# Nanobody design against a Halopelagius DUF7344 domain-containing protein

Target sequence: MAVTENRTLPSEDLDEQLALLANDQRRAIVEILAEENRSHHVHLLAGWTAAEERGVPLDALPEQAVERMEVKLHHHHLPKLDEAGIVEYDAEENRAAPGPEMATARRLIESVRSARMN

Starting nanobody, numbered sequentially along the chain: QVQLQESGGGLVEAGGSLRLSCLGSGLYSSLVIMGWFRQAPGKEREFVASIDLIRGSINYADSVKGRFTISRDNAKNTVYLQMSSLKPEDTAVYYCAGSSEDRRRVWGQGTQVTVSS

Predicted complex (target, then binder):
């Protein structure tokens, strides 16, 4: 029930989620994690995100491209998504998983996508 | 703790076919991406093909698309590379590789493929 007692009122949560999801890389991270309902190592998530951004296979990426994305995940994207409850970020184990607000985040992404197609 | 062993290399005429095998042993279930790479003399090792076992995607280098097919036999812990329409420029040592979730990569010893004109 009170899973996120430190969260704001629902309308403020929506505004914050929309602001978070305005970022292309964070949307990619959310969509990737939503495909599999399980925990993933941040390095692998970084590789998938960088591969989608560049339109190339993960195994063809320079290691530095994956490392740069991993830094962004650790310092910017995953902490922000975790604070909003969209992901569960475990910095000590270097893993991320869908959080309790993932379903809401997915619906928001789909609603914006559907509106643009009209 | 995971070991990969390639087999199936050899000498083949241009236009021919060859199937490489990569047998995994040990904790091979820890690998989540399997792939093939190759290295010609005097060149850097290059990506050939991969299969992502979590997301299900298969990818090929542009130079081999339509000629090479990667596949896996889950029951045998074996990954294959079916090579067709071989060209002299495909001559290289072919390496099997597997990656774990935490960036650790395991390489096989390599198998020589030589394509004569």
């Amino acid at each position: 029930m009170a899973v996120t007692e430190n969260r704001t009122l629902p309308s403020e949560d929506l505004d914050e989620q929309l602001a978070l999801l305005a970022n292309d890389q964070r949307r990619a991270i959310v969509e990737i994690l939503a495909e599999e309902n399980r925990s993933h190592h941040v390095h692998l998530l970084a590789g998938w995100t960088a591969a989608e951004e560049r339109g190339v296979p993960l195994d063809a990426l320079p290691e530095q491209a994956v490392e740069r994305m991993e830094v962004k995940l650790h310092h910017h994207h995953l902490p922000k998504l975790d604070e909003a409850g969209i992901v569960e970020y475990d910095a000590e184990e270097n893993r991320a998983a869908p959080g309790p607000e993932m379903a809401t985040a997915r619906r928001l992404i789909e609603s914006v996508r559907s509106a643009r197609m009209n | 703790q995971v070991q990969l062993q390639e087999s199936g290399g050899g000498l083949v005429e241009a236009g021919g076919s060859l199937r490489l095998s990569c047998l995994g042993s040990g904790l091979y279930s820890s690998l989540v991406i399997m792939g093939w790479f190759r290295q010609a003399p005097g060149k850097e090792r290059e990506f050939v093909a991969s299969i992502d076992l979590i997301r299900g995607s298969i990818n090929y280098a542009d130079s081999v698309k339509g000629r090479f097919t990667i596949s896996r036999d889950n029951a045998k812990n074996t990954v294959y590379l079916q090579m067709s329409s071989l060209k002299p420029e495909d001559t290289a040592v072919y390496y099997c590789a597997g990656s774990s979730e935490d960036r650790r990569r395991v390489w096989g010893q390599g198998t020589q493929v030589t394509v004569s004109s």

Nothing here is measured: all structures and effects on binding are computed predictions.

## The CDR loops

The first candidate carries Asp102→Asn in CDR3. The starting design has no reliable pose, so Asp102 has no assignable partners. The swap loosens the predicted grip. The pose stays uncertain, leaving no structural explanation, and the starting design remains the current lead.

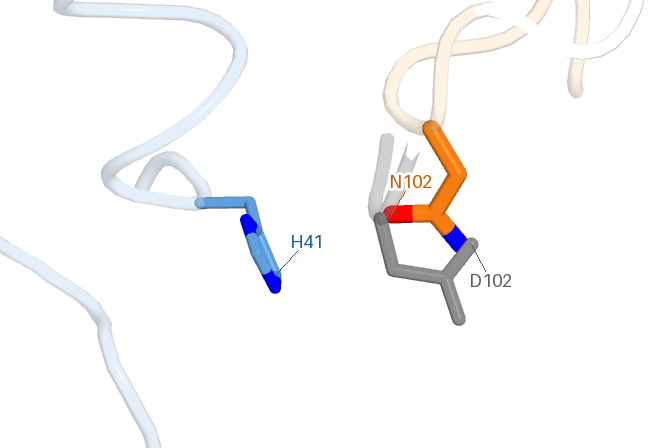
Asp102→Asn near target His41, with the old side chain gray, the new one orange and target residues blue. These views use one predicted model apiece and draw its polar contacts as dashes; the text counts only contacts that most of the models share.

Next comes Ser57→Arg + Ser99→Leu + Arg103→Leu, spanning CDR2 and CDR3, again with no starting contacts to go on. This candidate is predicted to bind better and becomes the current lead. A defined pose appears: Arg57 forms salt bridges with target Glu35 and Glu52, Leu99 rests on target Leu58 and Asp59, and Leu103 meets target His43 and Val66. Charge pairing and nonpolar packing may both contribute.

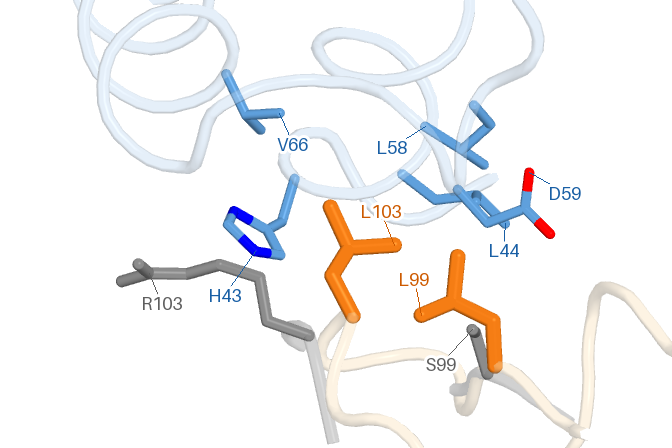
Arg103→Leu + Ser99→Leu near target His43, Leu58, Asp59 and Val66, with the old binder laid onto the new pose.

Val32→Gln + Leu103→Phe changes a CDR1 contact with target Leu44 and the CDR3 contact with target His43 and Val66. The variant is expected to bind far less avidly than the current lead. It has no dependable pose, perhaps because glutamine is too polar, the ring too bulky, or both.

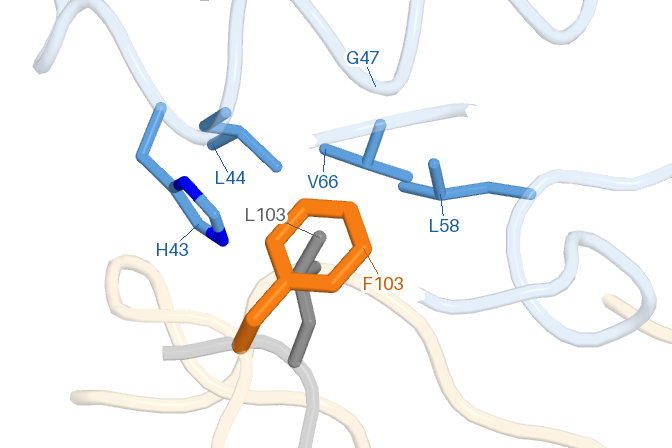
Leu103→Phe among target His43, Leu44, Leu58 and Val66.

Leu53→Ile + Asp102→Leu replaces a CDR2 residue with no steady partner and an aspartate that grazes target His43. The modelled grip tightens, and both swaps carry forward. Leu102 lies against target His41 and His43, and binder Glu101 now meets that His41 too, although binder Ile33 leaves target Asp59. Better packing on the histidines is a plausible cause, but neither swap is tested alone.

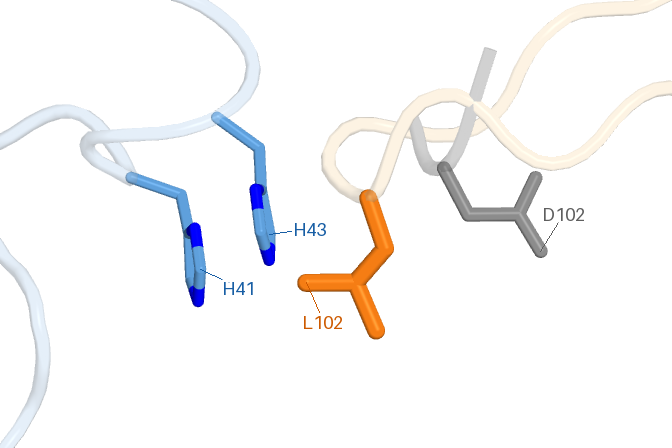
Asp102→Leu beside target His41 and His43.

## CDR2 and the surface around target Trp48

In Ile33→Leu + Arg55→Phe, the outgoing isoleucine touches target Leu58, while the arginine pairs with target Glu35 and Glu52 and leans on Trp48. Relative to the current lead, this candidate is predicted to bind far worse. Leu33 shifts to target Asp59, and Phe55 lies against target Glu35 and Trp48. Binder Ile54 gains packing on target Glu36, and binder Leu102 a backbone hydrogen bond to target His43, but the lost salt bridges may outweigh these gains.

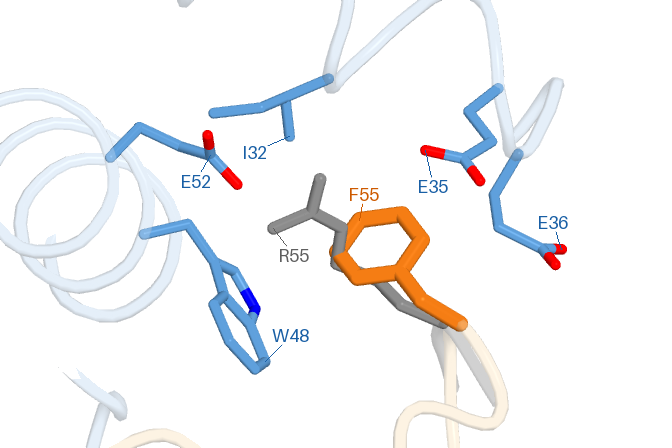
Arg55→Phe near target Glu35, Trp48 and Glu52.

Asp52→His + Asn59→Phe + Glu101→Trp reaches across the interface. Asp52 hydrogen-bonds to target Trp48, Asn59 touches target Pro57, and Glu101 contacts target His41 while pairing with Arg95. The variant is expected to bind much less avidly. It cannot be placed reliably, which could reflect lost polar bonds or crowding by the rings.

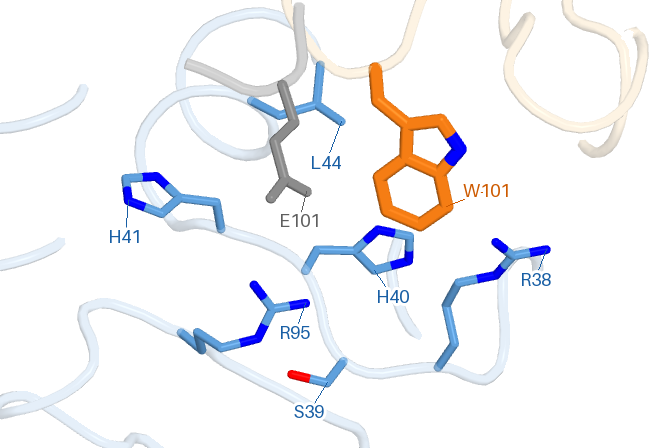
Glu101→Trp near target His41, Leu44 and Arg95.

Gly56→Arg adds a side chain at a CDR2 position with no lasting target contact. The predicted grip tightens, and this becomes the current lead. Arg56 forms a salt bridge with Glu36 in a target loop, and neighboring Arg55 gains contact with target Ile32. The added positive charge appears to complement this acidic patch.

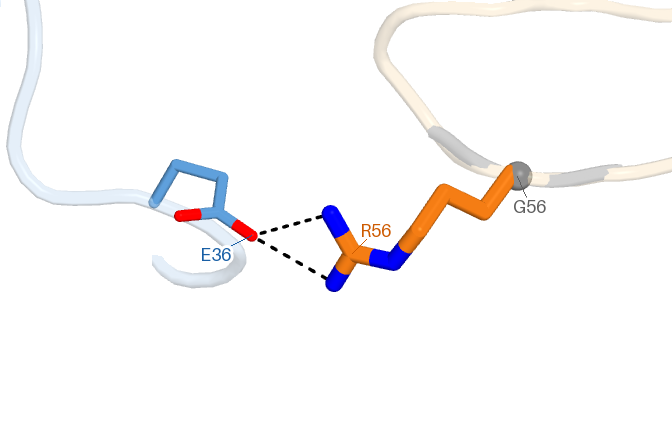
Gly56→Arg beside target Glu36.

## Around target Asp59 and Leu44

Arg105→Thr replaces the CDR3 arginine that pairs with target Asp59. Relative to the current lead, it is predicted to bind far worse. Thr105 finds no steady partner, presumably because it is short and uncharged.

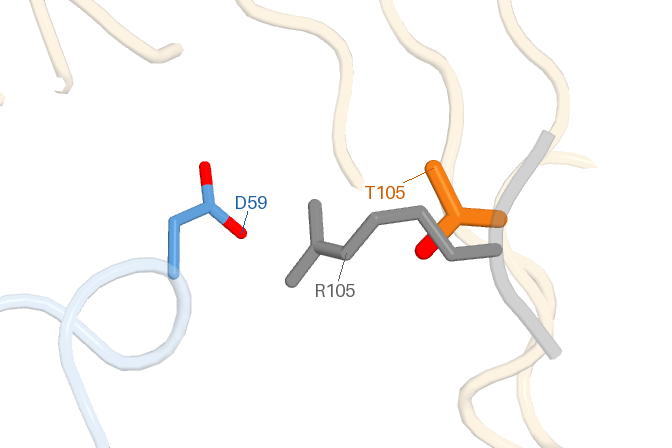
Arg105→Thr beside target Asp59.

Arg57→Gly + Arg105→Val changes the same position along with an arginine that bridges target Glu35 and Glu52. This variant is expected to bind far less avidly. No trustworthy pose remains, consistent with losing charged anchors in separate loops.

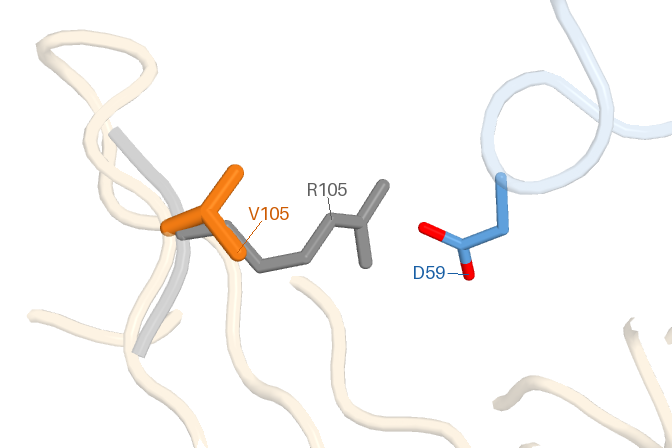
Arg105→Val beside target Asp59, with the variant laid onto the earlier design's pose.

Val32→Ile enlarges the CDR1 side chain resting on target Leu44. The computed grip loosens. Ile32 still meets that leucine, and binder Arg105 gains a hydrogen bond to the backbone of target Asp59, so the contacts do not explain the decline.

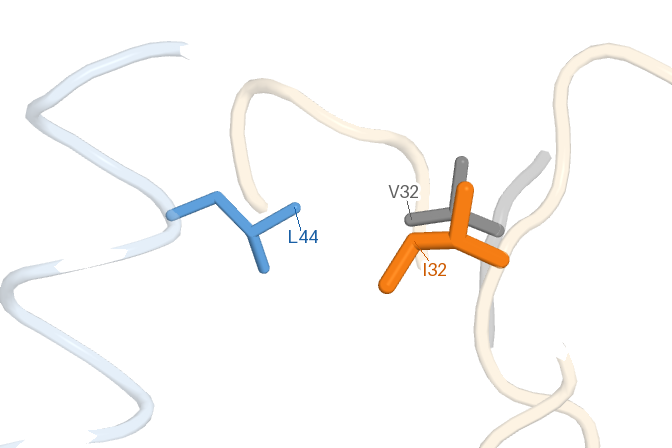
Val32→Ile against target Leu44.

## CDR2 at the target's glutamates and Trp48

Arg55→Ile + Arg57→Ala replaces the arginines paired with target Glu35 and Glu52, of which Arg55 also touches target Ile32 and Trp48. The candidate is predicted to bind far worse than the current lead. Ile55 keeps only the tryptophan contact and Ala57 has no stable partner, suggesting that nonpolar packing cannot replace charge here.

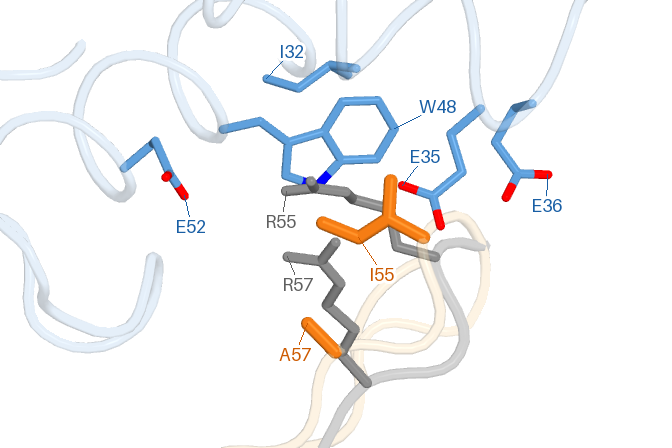
Arg55→Ile + Arg57→Ala near target Ile32, Glu35, Trp48 and Glu52.

Asp52→Gly + Ile54→Phe alters residues that sit against target Trp48, the aspartate also hydrogen-bonding to it. The variant is expected to bind much less avidly, and its placement becomes uncertain. Glycine may relax the loop while removing that bond, and phenylalanine may fit poorly.

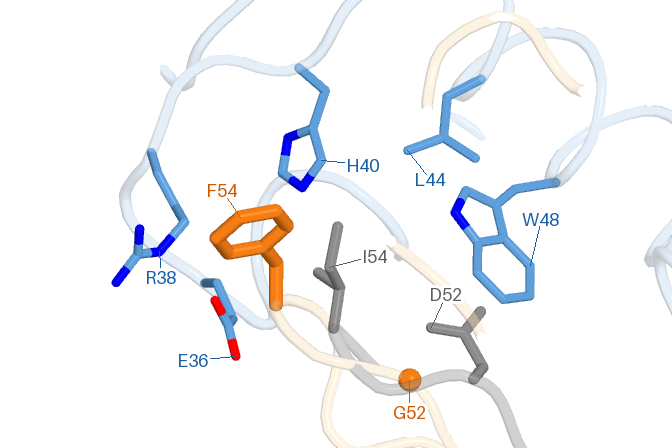
Asp52→Gly + Ile54→Phe near target His40, Leu44 and Trp48.

With Arg55→Lys + Leu103→Val, the outgoing arginine contacts target Ile32, Glu35, Trp48 and Glu52, and the leucine nestles among target His43, Leu44, Leu58 and Val66. The predicted grip loosens sharply. Lys55 retains only target Trp48 and Val103 only target His43, although binder Arg105 adds contacts with target Asp59. Preserving charge and hydrophobicity seems insufficient when reach and shape change.

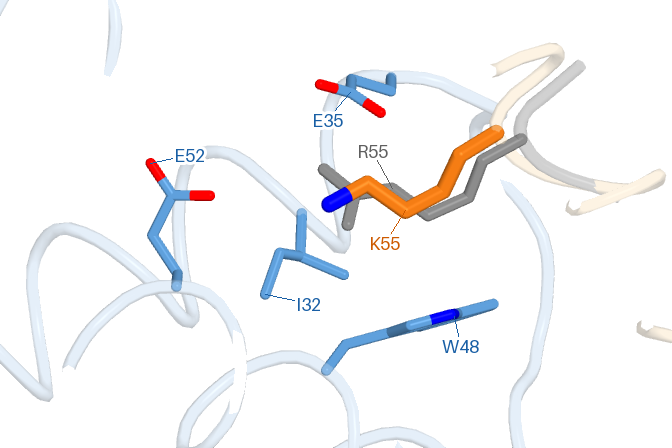
Arg55→Lys near target Ile32, Glu35, Trp48 and Glu52.

Arg56→Val + Arg57→Lys changes the partner of target Glu36 and a partner of target Glu35 and Glu52. Relative to the current lead, it is predicted to bind worse. Val56 makes no lasting contact, and Lys57 pairs only with target Glu52. Lysine's compact charged tip may span neighboring carboxylates less well than arginine's broad one.

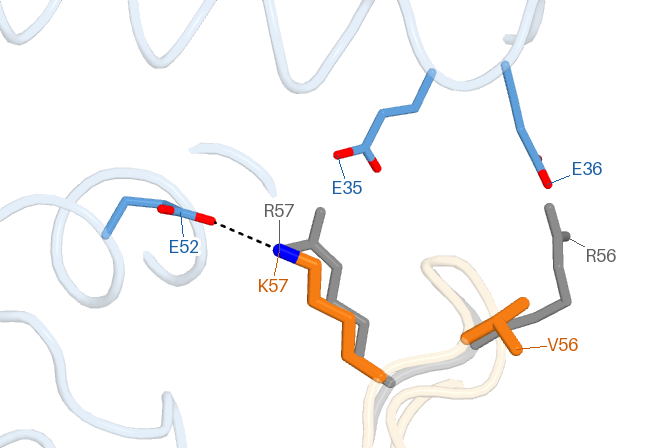
Arg56→Val + Arg57→Lys near target Glu35, Glu36 and Glu52.

## The CDR3 surface and flanking acidic sites

Ser50→Asp + Leu103→Tyr replaces a CDR2 serine that brushes target Asp59 and the leucine among target His43, Leu44, Leu58 and Val66. The variant is expected to bind about as well as the current lead, which stays. Tyr103 keeps the leucine's partners, Asp50 presses against the like-charged target Asp59, and binder Glu101 loses target His41. A ring apparently fits at 103, though the swaps could offset each other.

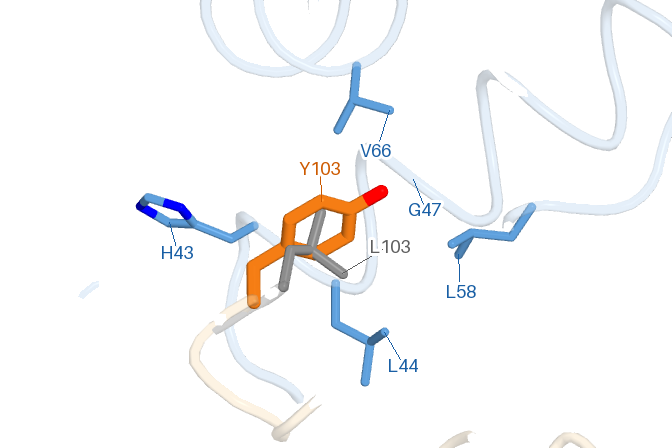
Leu103→Tyr among target His43, Leu44, Leu58 and Val66.

Glu101→Gly removes the side chain that lies on target His41 and pairs with Arg95 on a target strand. The modelled grip loosens greatly. Gly101 merely skims target Leu44, and binder Arg56 loses target Glu36. New contacts from binder Leu99 to target Leu58 and binder Arg105 to target Asp59 do not compensate. The glutamate may both anchor and orient CDR3.

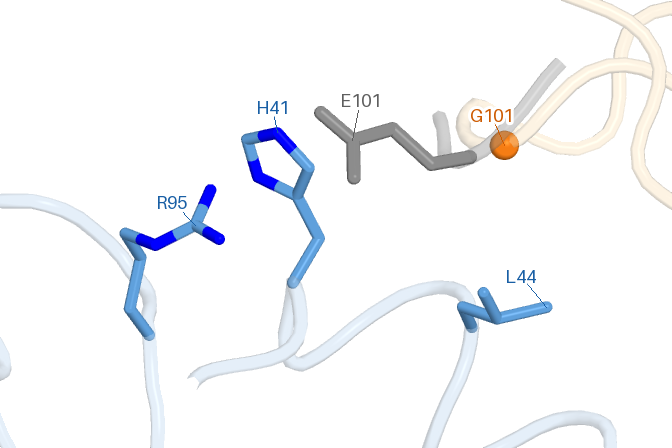
Glu101→Gly near target His41, Leu44 and Arg95.

Ser50→Asp + Leu102→Ile changes the serine near target Asp59 and the leucine on target His41 and His43. This candidate is predicted to bind better and becomes the current lead. Ile102 rests on target His41 and makes a backbone hydrogen bond to target His43, while Asp50 again meets target Asp59 despite their like charges. Isoleucine's branching may favor a useful backbone shape, but its share of the gain is not isolated.

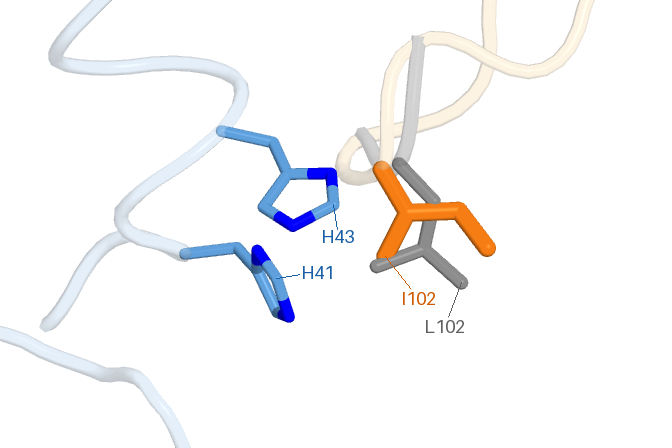
Leu102→Ile beside target His41 and His43.

Ile102→Gln puts a polar side chain at that contact with target His41 and His43. The variant is expected to bind about as well as the current lead and is not carried forward. Gln102 keeps the packing on target His41 without the backbone bond, suggesting that neither the bond nor isoleucine's branching is essential.

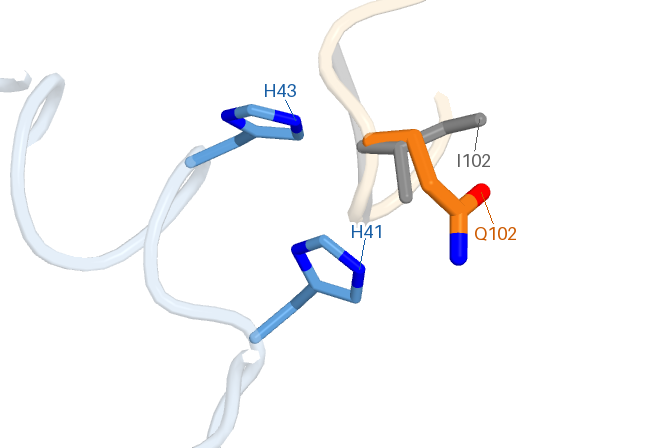
Ile102→Gln beside target His41 and His43.

Arg56→Tyr + Arg57→Asn + Arg105→Lys replaces arginines paired, respectively, with target Glu36, with Glu35 and Glu52, and with Asp59. The predicted grip loosens markedly. Tyr56 only grazes target Glu36 and Arg38, and Asn57 has no steady partner. Since Lys105 keeps its salt bridge and binder Leu103 regains target Val66, the lost CDR2 charges are the likelier cause.

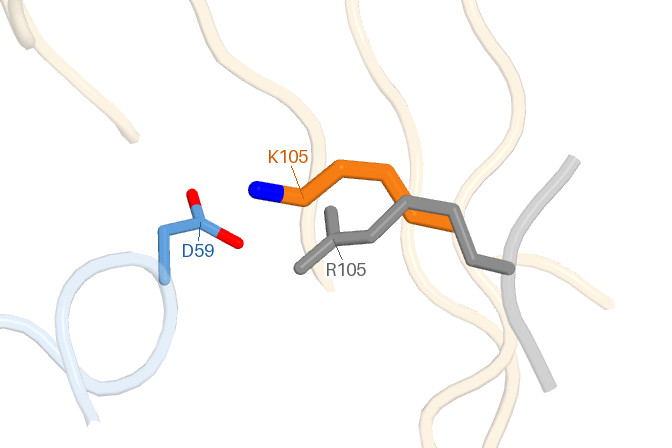
Arg105→Lys beside target Asp59.

## The whole interface

The best design carries Ser50→Asp + Leu53→Ile + Gly56→Arg + Ser57→Arg + Ser99→Leu + Asp102→Ile + Arg103→Leu. It has a confidently modelled interface and is predicted to bind far better than the start.

Final sequence: QVQLQESGGGLVEAGGSLRLSCLGSGLYSSLVIMGWFRQAPGKEREFVADIDIIRRRINYADSVKGRFTISRDNAKNTVYLQMSSLKPEDTAVYYCAGLSEILRRVWGQGTQVTVSS

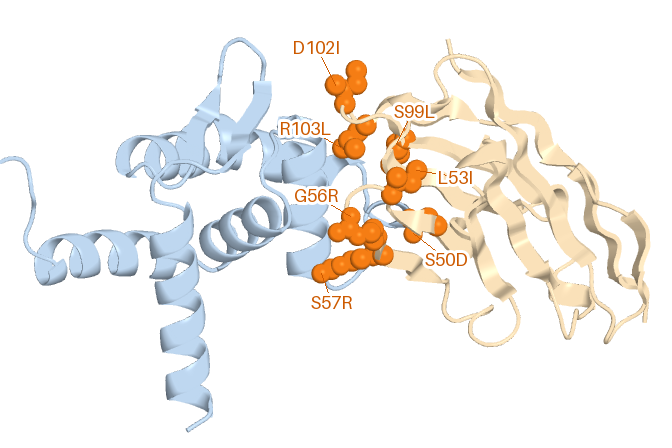
The final complex, with the target pale blue, the binder pale orange and side chains that differ from the start as orange spheres.

The predictions favor arginines at binder positions 55, 56 and 57, facing target Glu35, Glu36 and Glu52. Single swaps support Arg56, as well as Glu101 opposite target Arg95 and Arg105 opposite target Asp59.

Around these charges, the favored design holds target Trp48 with Asp52 and Ile54, target Leu44 with Val32, and target Leu58 with Ile33. Binder Phe37, Phe47 and Asn59 cover the target's Pro57 and Asp59. Position 102 suits an uncharged side chain that packs against target His41, such as isoleucine or glutamine. Position 103 suits leucine, or possibly tyrosine, reaching target His43, Leu44 and Leu58.

The predictions argue against neutralizing the salt-bridging residues or enlarging Val32. Lysine at 55 or 57 and replacements for Asp52 also look unfavorable, though that evidence comes only from combined swaps.